# Editing a nanobody against a Leptospira Knr4/Smi1-like protein

The binder covers a patch of helices and loops on the Knr4/Smi1-like domain-containing protein from Leptospira, where aromatic and aliphatic side chains lie among lysines and glutamates. Every structure and binding outcome here comes from computation, and nothing has been measured.

Target sequence: MKNGELIKLTLETLKKRLNKNSELVCQNANGSFSTGKCVFNQPIQYEEIIRFQTKLKYELPIDYINFLMINNGCTLFEDSNFGGEILFYRLEEIESNTYEDNAEGFLKIGTIYQENIIINLKLYKKGEPNYLMVKDQHDHFLEAIKLESNFEIWFDRFIICQGEKFWNWKYQTAENYYKE

Starting nanobody: QVQLVESGGGLVQAGDSLRLSCAASGRTDKYTQDGWFRQALGKEREFVAVIQWSFDGTYYTDSVKGRFTISRDNAKNTVYLQMNSLKPEDTAVYYCARIVFEYDDDDDTPEPTTYWGQGTQVTVSS

Co-folded model of the target and the binder:
Amino acid sequence: MKNGELIKLTLETLKKRLNKNSELVCQNANGSFSTGKCVFNQPIQYEEIIRFQTKLKYELPIDYINFLMINNGCTLFEDSNFGGEILFYRLEEIESNTYEDNAEGFLKIGTIYQENIIINLKLYKKGEPNYLMVKDQHDHFLEAIKLESNFEIWFDRFIICQGEKFWNWKYQTAENYYKE
Amino acid sequence: QVQLVESGGGLVQAGDSLRLSCAASGRTDKYTQDGWFRQALGKEREFVAVIQWSFDGTYYTDSVKGRFTISRDNAKNTVYLQMNSLKPEDTAVYYCARIVFEYDDDDDTPEPTTYWGQGTQVTVSS
């Protein structure tokens, strides 16, 4: 499988799971159900990618470009009763949603409940496949931690996990789970 | 300095194929995107296809998907556009372009540079 192909399969399959209202039933952690709504924006044209990369002075990762060209951002797993905060920005919205200092070389592509998903463009340009990072919304970019993944592999797992923060599961040991 | 020279244009019938070539002077390194744009008479220049050298990514405008294929020959520093099943709507001057992203180790990222060829005419009659 070539880099940038997985995201196409993941999005196609997710969209097939949605009902006529763009919803699916999710089993949440701790044994509950919710109805999650997924809404996808229209595709971006590659000319817009060219303009954005020129202004940014960095090439974007191929797998993220393919995501944008299928849908220019989306909202995922919005609970019908309680809403949700899983948002991947339109490419043109990234700048206006980036208010942190020292943002050069970092791209805030989305937000998941008080956390930001970040592409480290400096790592990507060096050929590092594990360029994806996460930070608390109030942290500086340099405080972001590595997800040890590219976008498409991380996104596929995120969809499989129905929007759960699976990258934290290694810290959910039996000792930690029952501590309060 | 980069010079780009297009070749392979001409007059063909609908349904025919052509292959455009874009020979580049100068060295092609990582962080380069090569592409084709076209301009029909009385219209603005539009994107056709691009190939990224770093990760071999290829992208096409919707009207040419499945008919056109962009490729490269690293040894010849040459980019090709294979145009199959040509339509009268594909009639245009085709321009090769190269976008070079310069990455400075000193944390000062310069503006990318875009180089353009002079163009080659493609005419598709019905």

Numbering is sequential along each chain, rather than following an antibody scheme. Each round edits the parent sequence, meaning the best nanobody so far. CDR1, CDR2 and CDR3 are its binding loops.

## Round 1

What does p.Pro112Val do in CDR3?

Result: Computed binding goes up, and the edit is kept. Valine rests against target Thr54 and Lys57, as proline did. Elsewhere, binder Gln33 switches a hydrogen bond from target Tyr46 to Gln53, and other contacts come and go. Replacing rigid proline may let the loop settle differently.

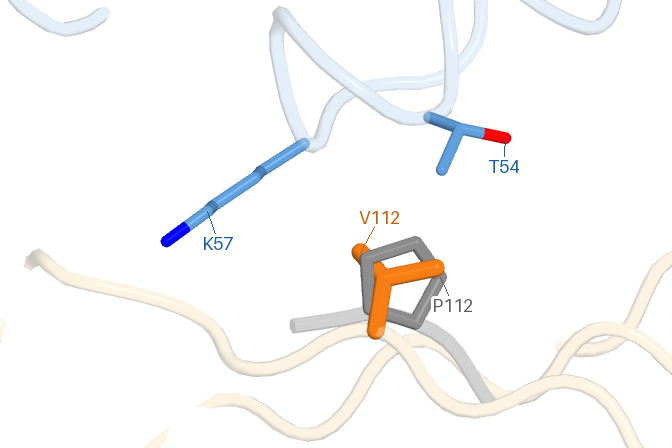
The p.Pro112Val edit beside target Thr54 and Lys57, with the old side chain gray, the new one orange and target residues blue. Throughout, dashed lines are the polar contacts of just the one model drawn; the discussion ignores those that don't recur across predictions.

## Round 2

How does p.Tyr31Phe fare in CDR1?

Result: The variant is far inferior by the score, so the parent sequence stays. Tyrosine lay against target Lys125, which phenylalanine hardly reaches, and binder Phe101 loses target Lys57. Only a hydroxyl is removed, suggesting that this charged neighborhood favors a ring with a polar group.

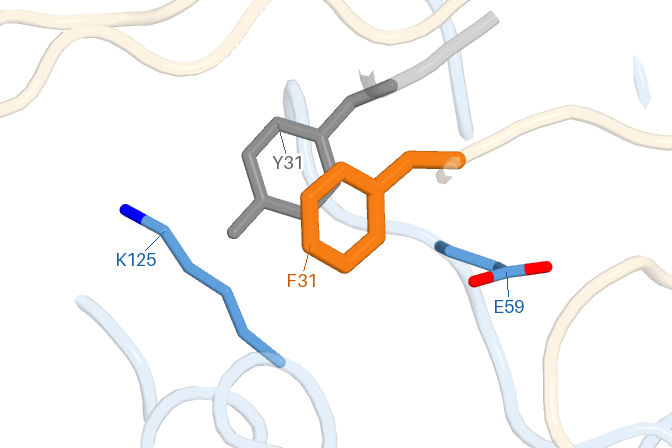
The p.Tyr31Phe edit with target Glu59 and Lys125.

## Round 3

What follows from p.Gln33Glu + p.Phe101Met, in CDR1 and CDR3?

Result: Computed binding drops steeply, and both edits are discarded. In the parent sequence, Gln33 hydrogen-bonds to target Gln53 and Glu59, while Phe101 lies on target Lys57 and Tyr58. The variant cannot be placed reliably. A new acid near Glu59 could be repelled, but either edit may contribute.

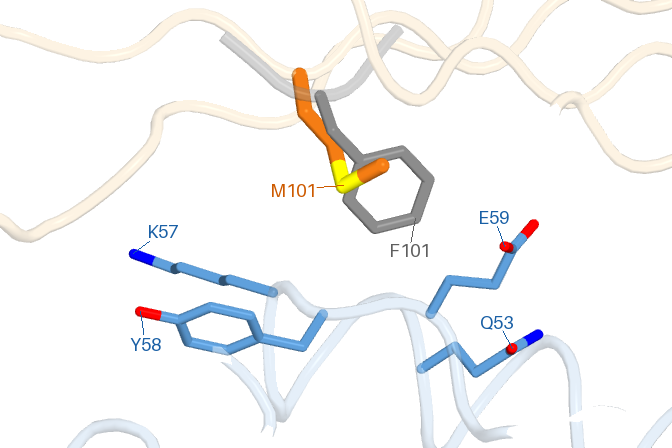
The p.Phe101Met edit overlaid on the earlier design's pose, with target Gln53, Lys57, Tyr58 and Glu59.

## Round 4

What about p.Tyr31Asp + p.Phe101Ile + p.Asp108Asn, across CDR1 and CDR3?

Result: This variant is much inferior by the score and is set aside. Its position on the target is uncertain. It removes the rings that met target Lys125, Lys57 and Tyr58, a plausible cost, whereas binder Asp108 only brushed target Tyr58.

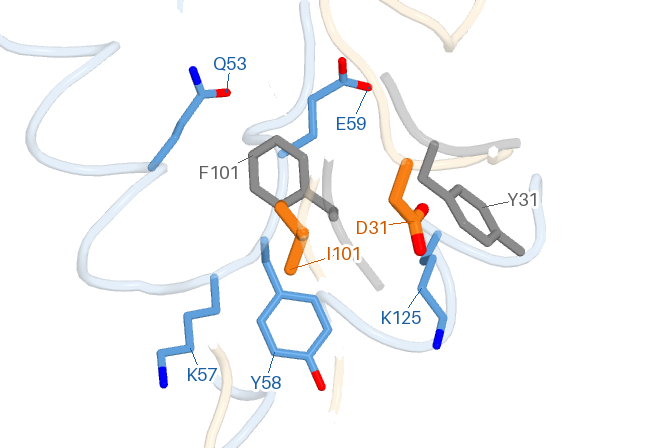
The p.Tyr31Asp + p.Phe101Ile edits overlaid on the earlier design's pose, with target Gln53, Lys57, Tyr58, Glu59 and Lys125.

## Round 5

How does CDR3 respond to p.Tyr103Asp?

Result: Computed binding goes down, leaving the parent sequence in place. Tyrosine hydrogen-bonded to the backbone of target Lys57 and leaned on Lys125. Aspartate only grazes Lys125. Although its charge complements lysine, it is probably too short to replace the ring.

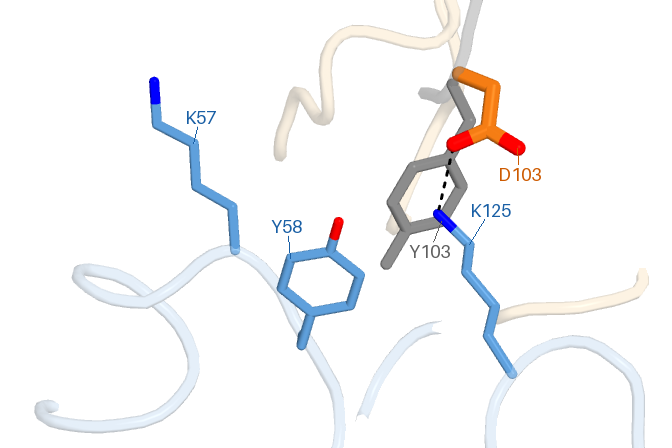
The p.Tyr103Asp edit with target Lys57, Tyr58 and Lys125.

## Round 6

What happens with p.Ser54Arg + p.Phe55Glu in CDR2?

Result: The pair is superior by the score and carries forward. Serine hydrogen-bonded to target Glu59. Arginine instead forms a salt bridge with it, keeps the packing on target Tyr124 and bonds to that residue's backbone. Binder Glu55 retains phenylalanine's contact with target Ile62 and adds a hydrogen bond to Asn3. Longer polar side chains seem to suit this area, though neither edit is tested alone.

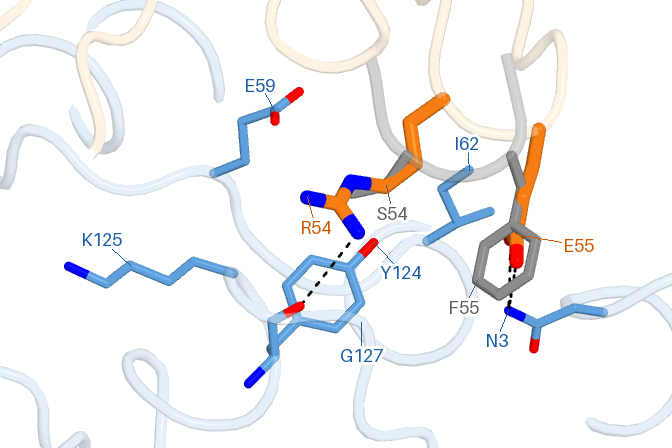
The p.Ser54Arg + p.Phe55Glu edits with target Asn3, Glu59, Ile62 and Tyr124.

## Round 7

Where does p.Tyr31Phe + p.Gln33Ser + p.Phe101Asn, in CDR1 and CDR3, lead?

Result: Computed binding falls sharply, and nothing is kept. No dependable complex emerges. In the parent sequence, Tyr31 bonds to the target's Lys125 backbone, Gln33 bonds to its Tyr46 and Glu59, and Phe101 covers its Gln53, Lys57, Tyr58 and Glu59. The replacements lack a hydroxyl, reach and a ring, respectively, and any of these losses could matter.

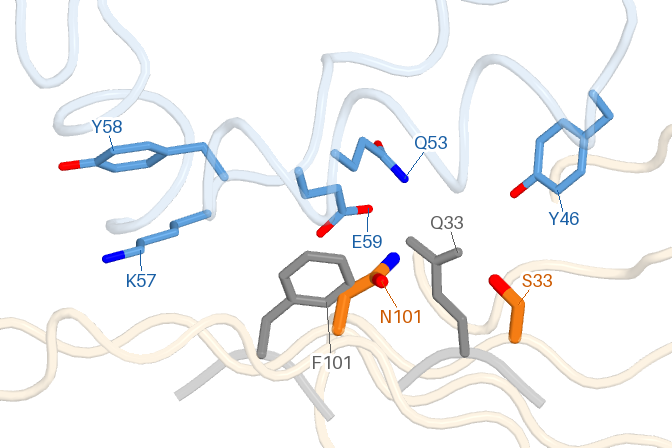
The p.Gln33Ser + p.Phe101Asn edits with target Tyr46, Gln53, Lys57, Tyr58 and Glu59.

## Round 8

What comes of p.Gly57Ala + p.Glu102Ser + p.Thr109His, in CDR2 and CDR3?

Result: Up goes computed binding, and all three edits join the parent sequence. Alanine's methyl group meets target Ile62, which glycine scarcely touched. Binder positions 102 and 109 have no consistent target contact before or after. The added hydrophobic packing may help, but indirect effects of the other edits remain possible.

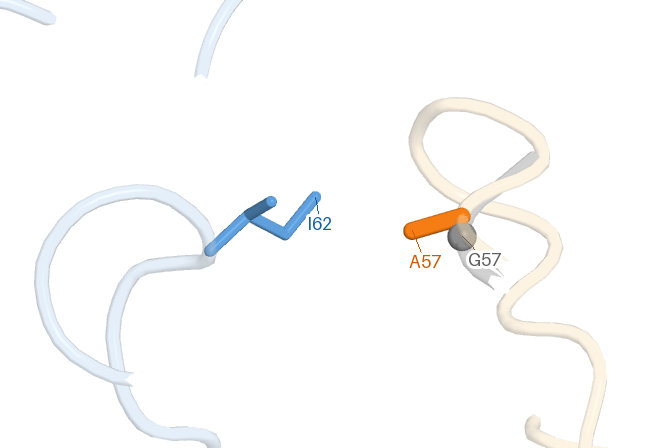
The p.Gly57Ala edit beside target Ile62.

## Round 9

How does p.Tyr103Trp + p.Glu111Tyr play out in CDR3?

Result: Computed binding holds about level, and the parent sequence stands. Tryptophan gives up tyrosine's hydrogen bonds to target Glu59 but spreads over target Tyr58, Lys122 and Lys125. Binder position 111 loses its salt bridge to target Lys57. Broader packing may offset the lost polar contacts.

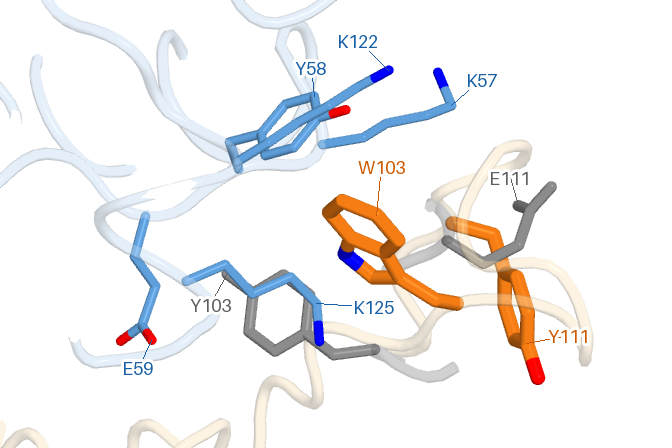
The p.Tyr103Trp + p.Glu111Tyr edits with target Lys57, Tyr58, Glu59, Lys122 and Lys125.

## Round 10

What is the effect of p.Tyr31Gln + p.Gln33Asn + p.Val112Tyr, in CDR1 and CDR3?

Result: By the score it is greatly inferior, and it is dropped. Binder Gln31 loses the backbone bond to target Lys125, and the shorter Asn33 holds target Glu59 but lets go of Tyr46. Binder Tyr112 adds target Gln53 to valine's contacts. That extra packing apparently cannot make up for the losses, or the bulk itself may be unhelpful.

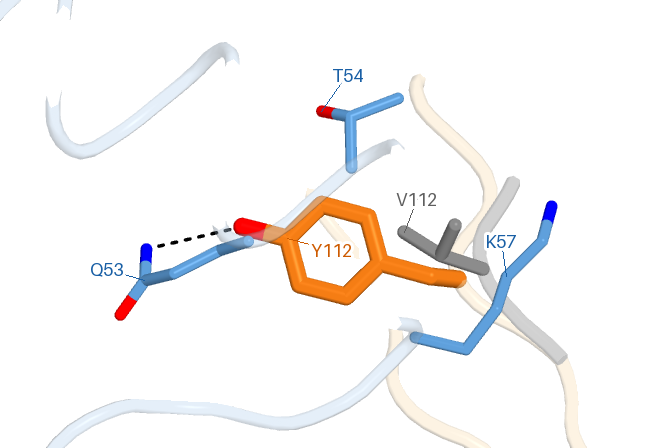
The p.Val112Tyr edit with target Gln53, Thr54 and Lys57.

## Round 11

How do p.Val50Met + p.Phe101Met, in CDR2 and CDR3, compare?

Result: Computed binding declines, so neither is adopted. Binder Met50 reaches target Ile50 as well as Tyr46. However, Met101 loses target Lys57, and binder Gln33 no longer bonds to target Glu59. A flexible chain may cover this patch less well than a flat ring, although the two edits cannot be separated.

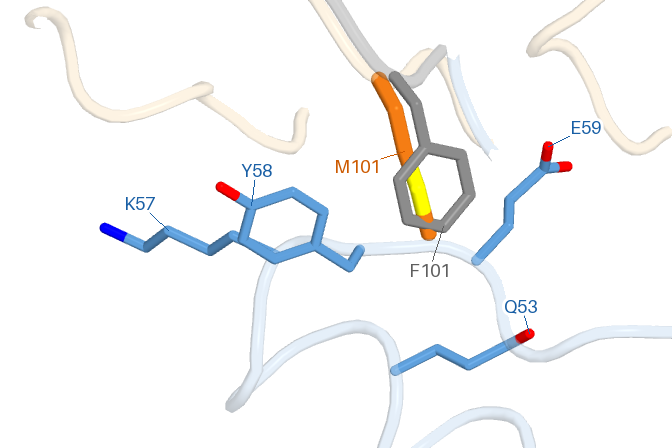
The p.Phe101Met edit with target Gln53, Lys57, Tyr58 and Glu59.

## Round 12

What does p.Lys30Arg bring to CDR1?

Result: The variant is roughly equal by the score, and lysine stays. Both side chains only skim target Glu59 and Lys126, with arginine also brushing Lys125 and Gly127. Exchanging positive residues at the rim seems to matter little.

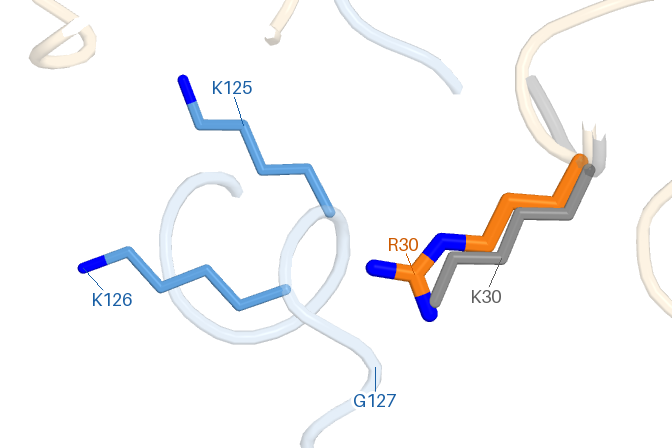
The p.Lys30Arg edit near target Lys125, Lys126 and Gly127.

## Round 13

What happens with p.Tyr31His + p.Gln52Leu, in CDR1 and CDR2?

Result: Computed binding rises, making this the parent sequence. Histidine trades the backbone bond to target Lys125 for packing and a hydrogen bond with target Glu59. Leucine loses glutamine's bond to target Tyr46 and makes only light contact. Binder Gln33 gains a bond to target Gln53, while both it and binder Arg54 lose their polar links to Glu59. Histidine fits the idea of a polar ring at position 31, but the gain belongs to the pair.

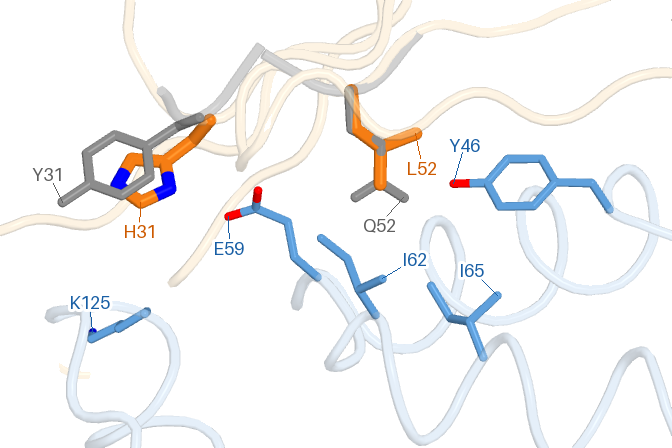
The p.Tyr31His + p.Gln52Leu edits with target Tyr46, Glu59, Ile62 and Lys125.

## Round 14

How does p.Tyr59Phe + p.Phe101Met + p.Glu111Pro fare in CDR2 and CDR3?

Result: It is inferior by the score and goes no further. Binder Phe59 still packs against target Tyr46, Ile65 and Met69, but has no hydroxyl to bond to Asn66. Binder Met101 again misses target Lys57, and Pro111 gives up a faint contact with that lysine. The lost bond and lost packing may both count.

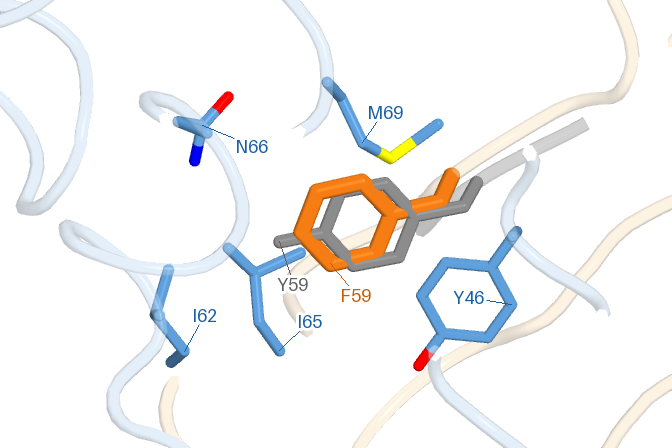
The p.Tyr59Phe edit with target Tyr46, Ile65, Asn66 and Met69.

## Round 15

What does p.Glu55Tyr + p.Tyr59His do in CDR2?

Result: Computed binding goes down, and the parent sequence is retained. Binder Tyr55 keeps target Ile62 but loses the bond to Asn3. The smaller His59 touches target Tyr46 alone, giving up Ile65, Met69 and Asn66. Tyrosine probably suits position 59 because it supplies both hydrophobic surface and a well-placed hydroxyl.

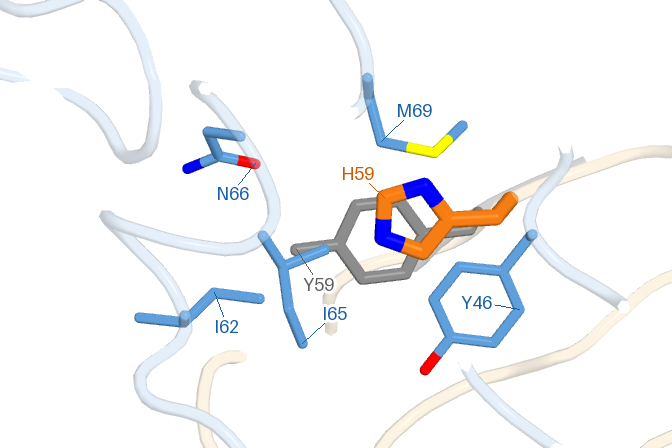
The p.Tyr59His edit with target Tyr46, Ile65, Asn66 and Met69.

## The best design and what the target wants

The best design comes from round 13. It carries p.Tyr31His + p.Gln52Leu + p.Ser54Arg + p.Phe55Glu + p.Gly57Ala + p.Glu102Ser + p.Thr109His + p.Pro112Val. Its computed binding is far above the start, and its interface is confidently predicted.

Final nanobody: QVQLVESGGGLVQAGDSLRLSCAASGRTDKHTQDGWFRQALGKEREFVAVILWREDATYYTDSVKGRFTISRDNAKNTVYLQMNSLKPEDTAVYYCARIVFSYDDDDDHPEVTTYWGQGTQVTVSS

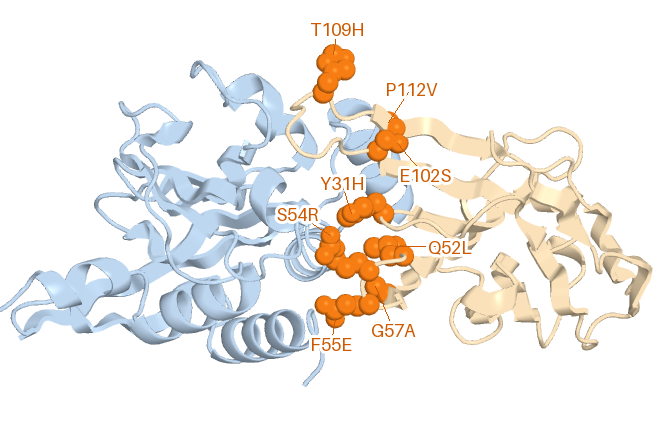
The final complex, with the target pale blue, the binder pale orange and side chains that differ from the start as orange spheres.

The predictions favor aromatic anchors on the binder: Phe101 over target Gln53 and Lys57 to Glu59, Tyr59 against target Ile65, Asn66 and Met69, and a large ring at 103 near target Tyr58 and Lys125. The binder's framework Phe47, never edited, covers target Tyr46, Glu47 and Ile50.

Around these, they favor a polar ring at binder position 31, Gln33 reaching target Tyr46 and Gln53, Arg54 against target Tyr124, and Glu55 bonding to target Asn3. Compact hydrophobic groups appear to suit binder position 57, beside target Ile62, and position 112, beside target Thr54 and Lys57.

The clearest edits to avoid, each tested alone, are phenylalanine at 31 and aspartate at 103. Every variant replacing binder Gln33, Tyr59 or Phe101 also has lower computed binding, though always with other edits present, so the predictions favor keeping them without showing the separate worth of each.